# An antibody Fv against an apple pectinesterase inhibitor domain

The target is a pectinesterase inhibitor domain-containing protein from apple (Malus domestica), and the binder is an antibody Fv with a heavy chain (HC) and a light chain (LC). Nothing here is measured: all structures and effects on binding come from computation.

Target sequence: MPRAIIRFQHTPPPPLQSDVRTARALNSCVELFQYAVDCFHNALAFMDQLGTPGTPSFHDQIWKTNVQLTAAGTNAQTCQESFDIVKDGPLKTEVSNRVDDLSKLAGNALSLLVKIG

Starting design: VH: QVQLPESGPRLVKPSETLSLTCSVSGESIITYDSSWTWIRQHPGKGLEWIGNIHVVAGPEYSPSLKTRLTISIDTSKNQFYLRLNSATAADTAVYYCARLRIRVGGREEPYYWIDVWGQGTTVTVSS VL: DIVMTQSPLSLPVTPGEPASISCRSSQSLVNSDGLNLLDWYLQKPGQSPQLLIYLASKRASGVPDRFSGSGSGTYFTLKISRVEAEDVGVYYCMQTRQLPYTFGQGTKVEIK

Folding the sequences together gives this model.
């Protein structure tokens, strides 16, 4: 093993201020992402309960479903934005990938709503 | 990199219908988190919100224009449209399409701001 | 309708000086989540408007940090810490608290 690899393995931890900022971003993002997932599940539940197309109550149900999809996307994006102050790295990449996945699912659900309505 | 070019006739005669098209490029018009918006600016004056349309919620109109106004969407063309019936000289303006971003907070109340504007198209209503 | 009132309507400035623009609403712009639904736009000469500040204090992507927004409820301020020549144009505040959405009259910022 080259000495550069061994030295990298023993690199001191980042300064306390950097640790605090990353920890705050992660804590905030975990809470926001869990809420985003809950909102997405609520949207799917509303879609399973849709009534008769063409009625005013159906239009209300469609909008309420879209509010939940938008809430899912909003909270996922807010989670990703809380990492703007964090250095690029594997954690930040994983957060971005999870946000992208949820956003794609929300978009797919919306496309289905457009076809139903 | 979203762009919102406006198109349509630049001269409209009084009593005729003012019709404009906004072509959305760089993203799909089918979005849960955006409404597609028309805003106008009268000569030498400020900005006026005309209305917007959401792909599933449908349109919202300025009350002052509502009786003459239709906003519609064609998802297959990735376009949305403005129709303003019975045009008068007071409708002379630069017309902008814009993207109204939608976010939803913890109390499930949507909130909004415009984050992207088209380049604008001047429409003159005169004989 | 919520009336948005800007002051001043005309603001001649010298480059390097600070500038401050106020926006007052006839009703509170606070929503149920405590957010102030007030945005600021700049329309440079010959251009369409562009977003500077949203939610009273958040800078849009790419907006220099010399721009800042503050305020809550019914009174809001946009500040430019050091005006540059590229900052000339008309500044508008906008509320999206309730329909119809409304703009202030605009503040024209120009170099002396």

Numbering is sequential along each chain. Binder residues carry a chain label, and unlabelled residues belong to the target.

The starting Fv sits on a helical surface, with its main contacts made by the HC rather than the LC. In CDR-H1, HC Y32 lies across L69, T70, G73, A106 and G107. CDR-H2 covers a largely hydrophobic patch that includes I62, W63, L110 and V114. CDR-H3 runs past V67, T70, A71 and T74, and HC R103 forms a salt bridge with E81. Each variant is built on, and compared with, the best design so far, called the incumbent.

## 1. HC V56F

HC V56, in CDR-H2, nestles among I62, N66, L110 and V114. Phenylalanine brings a large predicted loss, and the model cannot place the complex reliably. The ring is just as hydrophobic as valine but much larger, so it probably overfills the space. The starting design remains the incumbent.

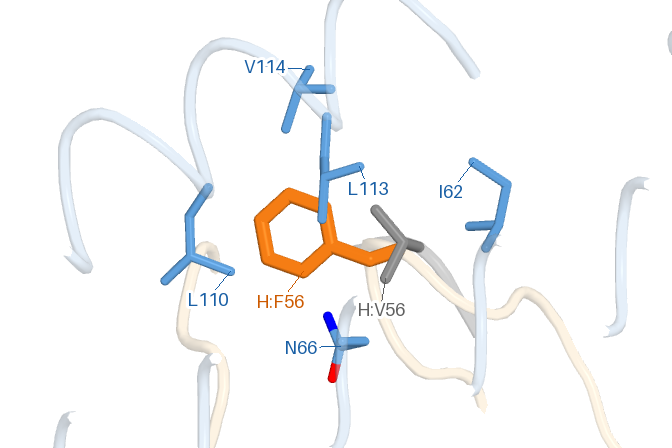
HC V56F near I62, N66, L110 and V114, with the old side chain gray, the new one orange and target residues blue. Here and below, any dashes link polar atoms that lie close in one sampled model; the description keeps to bonds found in a majority of the models.

## 2. HC V104E

In CDR-H3, HC V104 rests against V67, T70 and A71, while its backbone hydrogen-bonds to T74. With glutamate, predicted affinity decreases sharply and no dependable pose emerges. A likely cause is the cost of stripping water from a carboxylate on a surface with no positive partner. Valine stays.

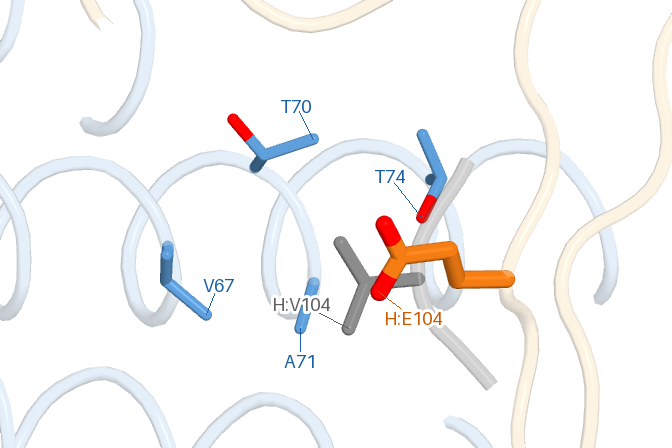
HC V104E beside V67, T70, A71 and T74.

## 3. HC G58R

HC G58, in CDR-H2, has no lasting contact with the target. The arginine variant is predicted to bind more tightly. Its long side chain only grazes H59, too little to explain the gain, although replacing glycine may also stiffen the loop. This variant becomes the incumbent.

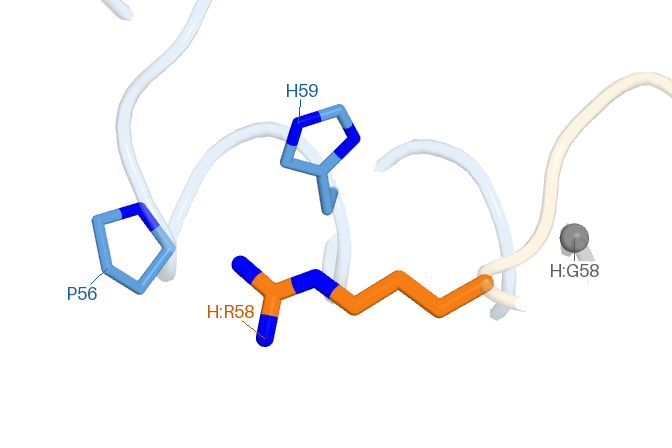
HC G58R with target P56 and H59.

## 4. HC V104W + P110W

Two CDR-H3 residues become tryptophan: HC V104, which lies on V67, T70 and A71, and HC P110, which just brushes V67. The pair is strongly disfavored by the calculation, and its binding mode is uncertain. Two bulky rings may crowd the interface, or losing proline may alter the loop. Neither substitution can be blamed individually, and both are dropped.

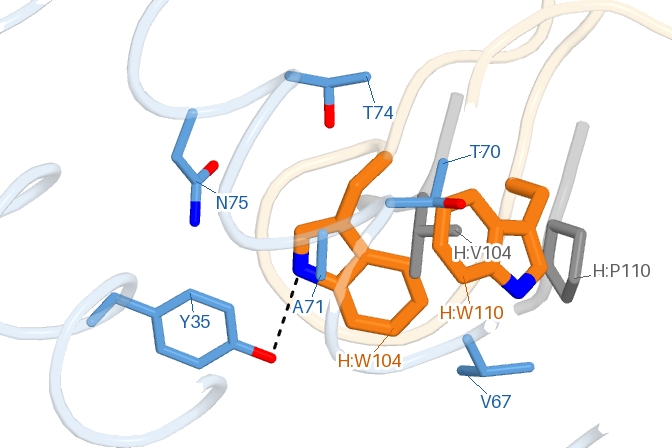
HC V104W + P110W near Y35, V67, T70, A71 and T74.

## 5. HC T31S + H54Y

HC T31, in CDR-H1, makes marginal contact with L110. HC H54, in CDR-H2, leans on W63 and hydrogen-bonds to N66. Together the substitutions give a predicted gain, and both are carried forward.

The serine remains peripheral, while the tyrosine keeps the W63 contact without the bond to N66. HC Y32 also resettles, gaining contact with T74 and a hydrogen bond to S103 while giving up L69 and its backbone bond to N66. HC V56 loses L110. The benefit may come from aromatic contact with W63 or from this rearrangement, and cannot be assigned to either substitution alone.

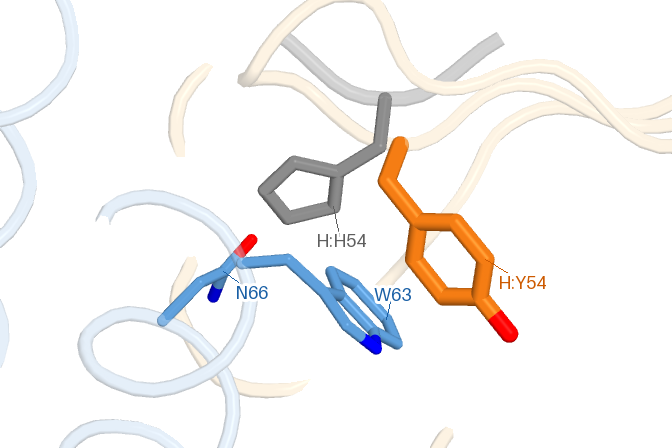
HC H54Y next to W63 and N66.

## 6. HC Y32L + G105M

HC Y32 now spans T70, G73, T74, S103 and A106, hydrogen-bonding to S103 and, through its backbone, to T70. HC G105, in CDR-H3, skims target L32, N75 and T78. Predicted affinity is essentially unchanged, so the incumbent stands.

Leucine retains the backbone bond and lies against L69, A106, G107 and L110, but loses the bond to S103. Methionine settles against T78. The two substitutions could each be neutral, or could offset one another.

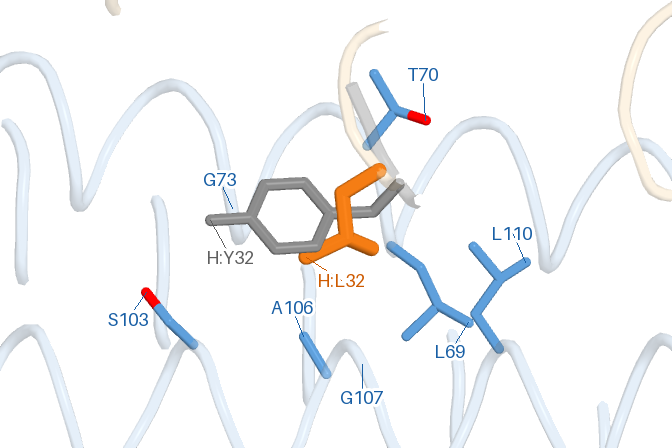
HC Y32L among L69, T70, G73, S103, A106 and L110.

## 7. HC D33E + V55Y

HC D33, in CDR-H1, has a glancing contact with T74, and HC V55, in CDR-H2, sits against L110 and V114. This variant is predicted to bind far more weakly, with no trustworthy pose. Tyrosine may be too large for the valine's site, but the longer acid could also be responsible. Neither is kept.

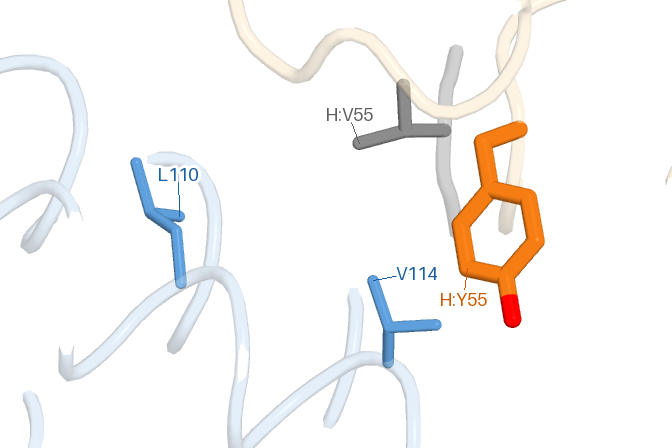
HC V55Y beside L110 and V114.

## 8. HC R58A

In the incumbent, HC R58 has come to lie against W63. Shortening it to alanine produces a predicted loss. Alanine makes no steady contact, and although several neighbouring contacts appear, HC T75 loses V114 and HC V104 loses its backbone bond to T74. Since arginine outperforms both glycine and alanine, its reach probably matters more than the mere removal of glycine. Arginine is retained.

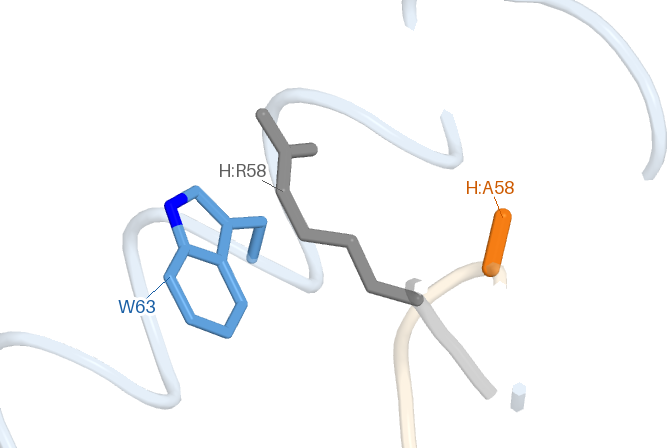
HC R58A with W63.

## 9. HC D33T

HC D33, only lightly in touch with T74, is now replaced on its own. Threonine is disfavored by the calculation. It makes fuller contact with T74, HC Y32 adds G107, and the HC V104 backbone gains a hydrogen bond to N75. These additions do not explain the loss, and aspartate stays.

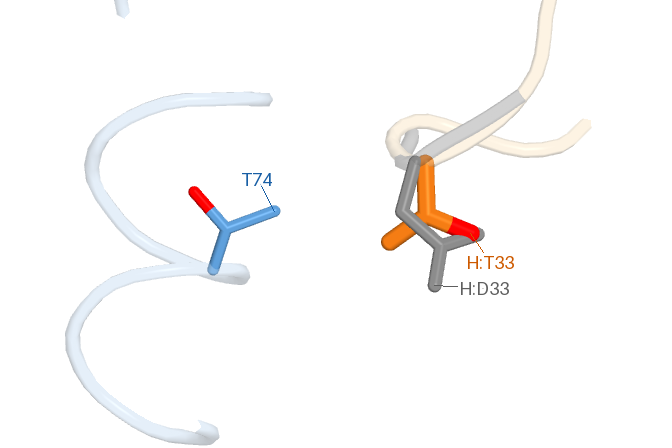
HC D33T next to T74.

## 10. HC Y32R

Arginine replaces the HC Y32 ring, which covers the surface around G73 and A106 and bonds to S103. Predicted affinity decreases steeply. The backbone bond to T70 survives and the side chain meets A106 and L110, but G73, T74 and S103 are lost. HC R103 also loses its salt bridge with E81, while HC E108 gains a hydrogen bond to Q68. A flexible cation seems a poor substitute for a flat ring on this uncharged patch, and it is discarded.

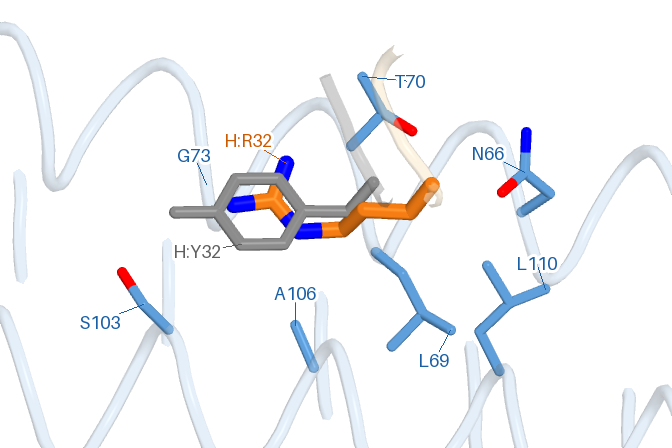
HC Y32R among T70, G73, S103, A106 and L110.

## 11. HC V55D

HC V55, the neighbour of L110 and V114, becomes aspartate. The result is a predicted loss. Aspartate keeps both contacts and adds a hydrogen bond to N66, and HC E108 gains one to Y35. These bonds probably fail to repay the cost of holding a charge against two hydrophobic side chains. The incumbent is unchanged.

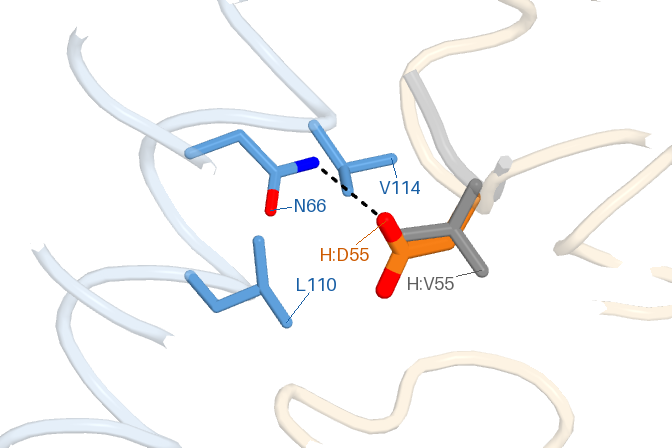
HC V55D with N66, L110 and V114.

## 12. HC Y32L

Leucine again replaces HC Y32, the partner of G73, T74 and S103, this time with no second substitution. The variant is predicted to bind more weakly and is set aside.

Leucine makes the same contacts as in variant 6 and again cannot bond to S103. HC V104 loses its backbone bond to T74, though HC E108 gains a bond to Q68. Tyrosine's breadth and hydroxyl both appear useful. The comparison also suggests that HC G105M compensated for leucine in variant 6, although it is not tested with tyrosine in place.

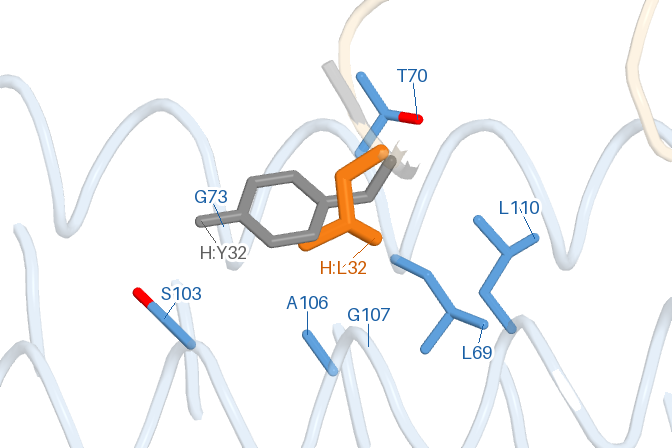
HC Y32L near L69, G73, S103, A106, G107 and L110.

## 13. HC V104Y

In the incumbent, HC V104 touches A71 and bonds to T74 through its backbone. Predicted affinity increases with tyrosine, and this variant takes over as the incumbent. The ring covers T70 as well as A71, and the backbone bond persists. A broad, neutral side chain seems to suit this surface. Bulk here is therefore not in itself harmful, so the loss in variant 4 may reflect tryptophan's particular shape or HC P110W.

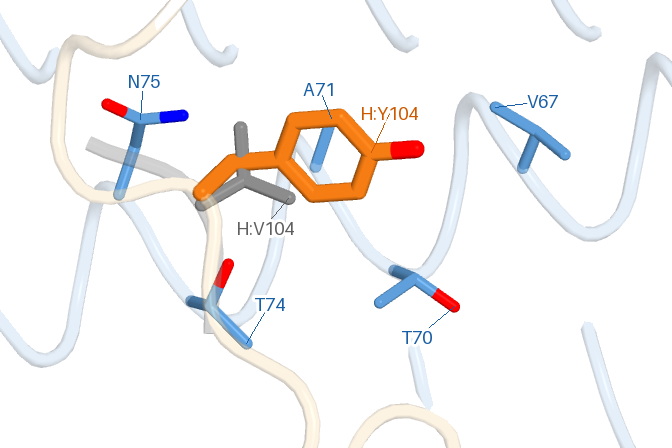
HC V104Y beside V67, T70, A71, T74 and N75.

## 14. HC Y32K + R103K

HC Y32 now also reaches Q77, hydrogen-bonding to both it and S103. HC R103, in CDR-H3, lies along T74 and pairs with E81. Two lysines cause a large predicted loss and leave the pose unresolved. The first recalls the poorly tolerated charge of HC Y32R, and the second may weaken the salt bridge, but their effects cannot be separated. Neither is carried forward.

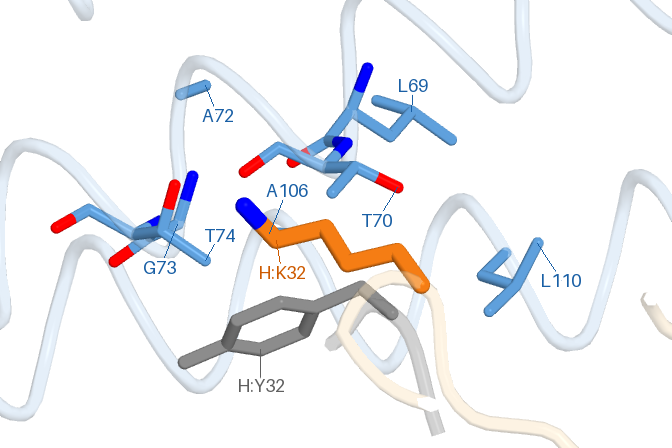
HC Y32K, with the variant laid onto the earlier design's pose, near T70, G73, T74, A106 and L110.

## The final design

The best design is variant 13, carrying HC T31S + H54Y + G58R + V104Y with an unchanged LC. It is predicted to bind much more tightly than the start, and its interface is modelled with confidence.

Final design: VH: QVQLPESGPRLVKPSETLSLTCSVSGESIISYDSSWTWIRQHPGKGLEWIGNIYVVARPEYSPSLKTRLTISIDTSKNQFYLRLNSATAADTAVYYCARLRIRYGGREEPYYWIDVWGQGTTVTVSS VL: DIVMTQSPLSLPVTPGEPASISCRSSQSLVNSDGLNLLDWYLQKPGQSPQLLIYLASKRASGVPDRFSGSGSGTYFTLKISRVEAEDVGVYYCMQTRQLPYTFGQGTKVEIK

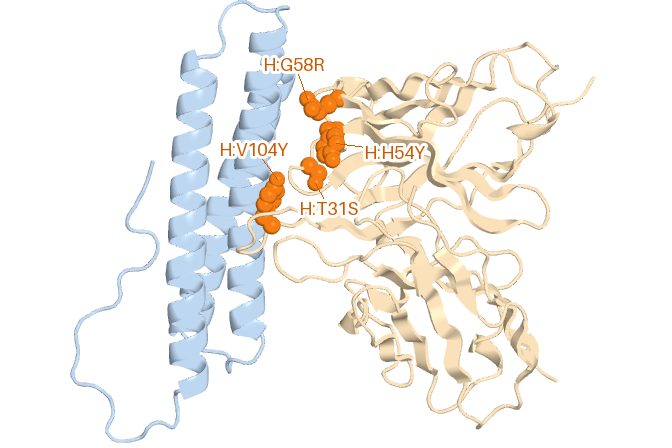
The final complex, with the target pale blue, the binder pale orange and side chains that differ from the start as orange spheres.

## What this target wants

The predictions favor tyrosine at HC 32, where a flat ring covers the small residues G73, A106 and G107 and hydrogen bonds form with Q77 and S103. They also favor tyrosine at HC 104, over T70 and A71. Beside W63 they prefer the long arginine at HC 58 and accommodate tyrosine at HC 54, though the latter is tested only with HC T31S.

The patch of I62, L110, L113 and V114 appears to suit compact hydrophobic side chains, here the valines at HC 55 and 56. At the polar edge, the favored design keeps HC D33, which ends up hydrogen-bonded to Q77, and HC R103, paired with E81.

The calculations argue against charge at HC 32, 55 and 104, a large ring at HC 56, and a tiny side chain at HC 58. They also caution against judging a substitution by its added contacts, since HC D33T and HC V55D both gain interactions yet lower predicted affinity.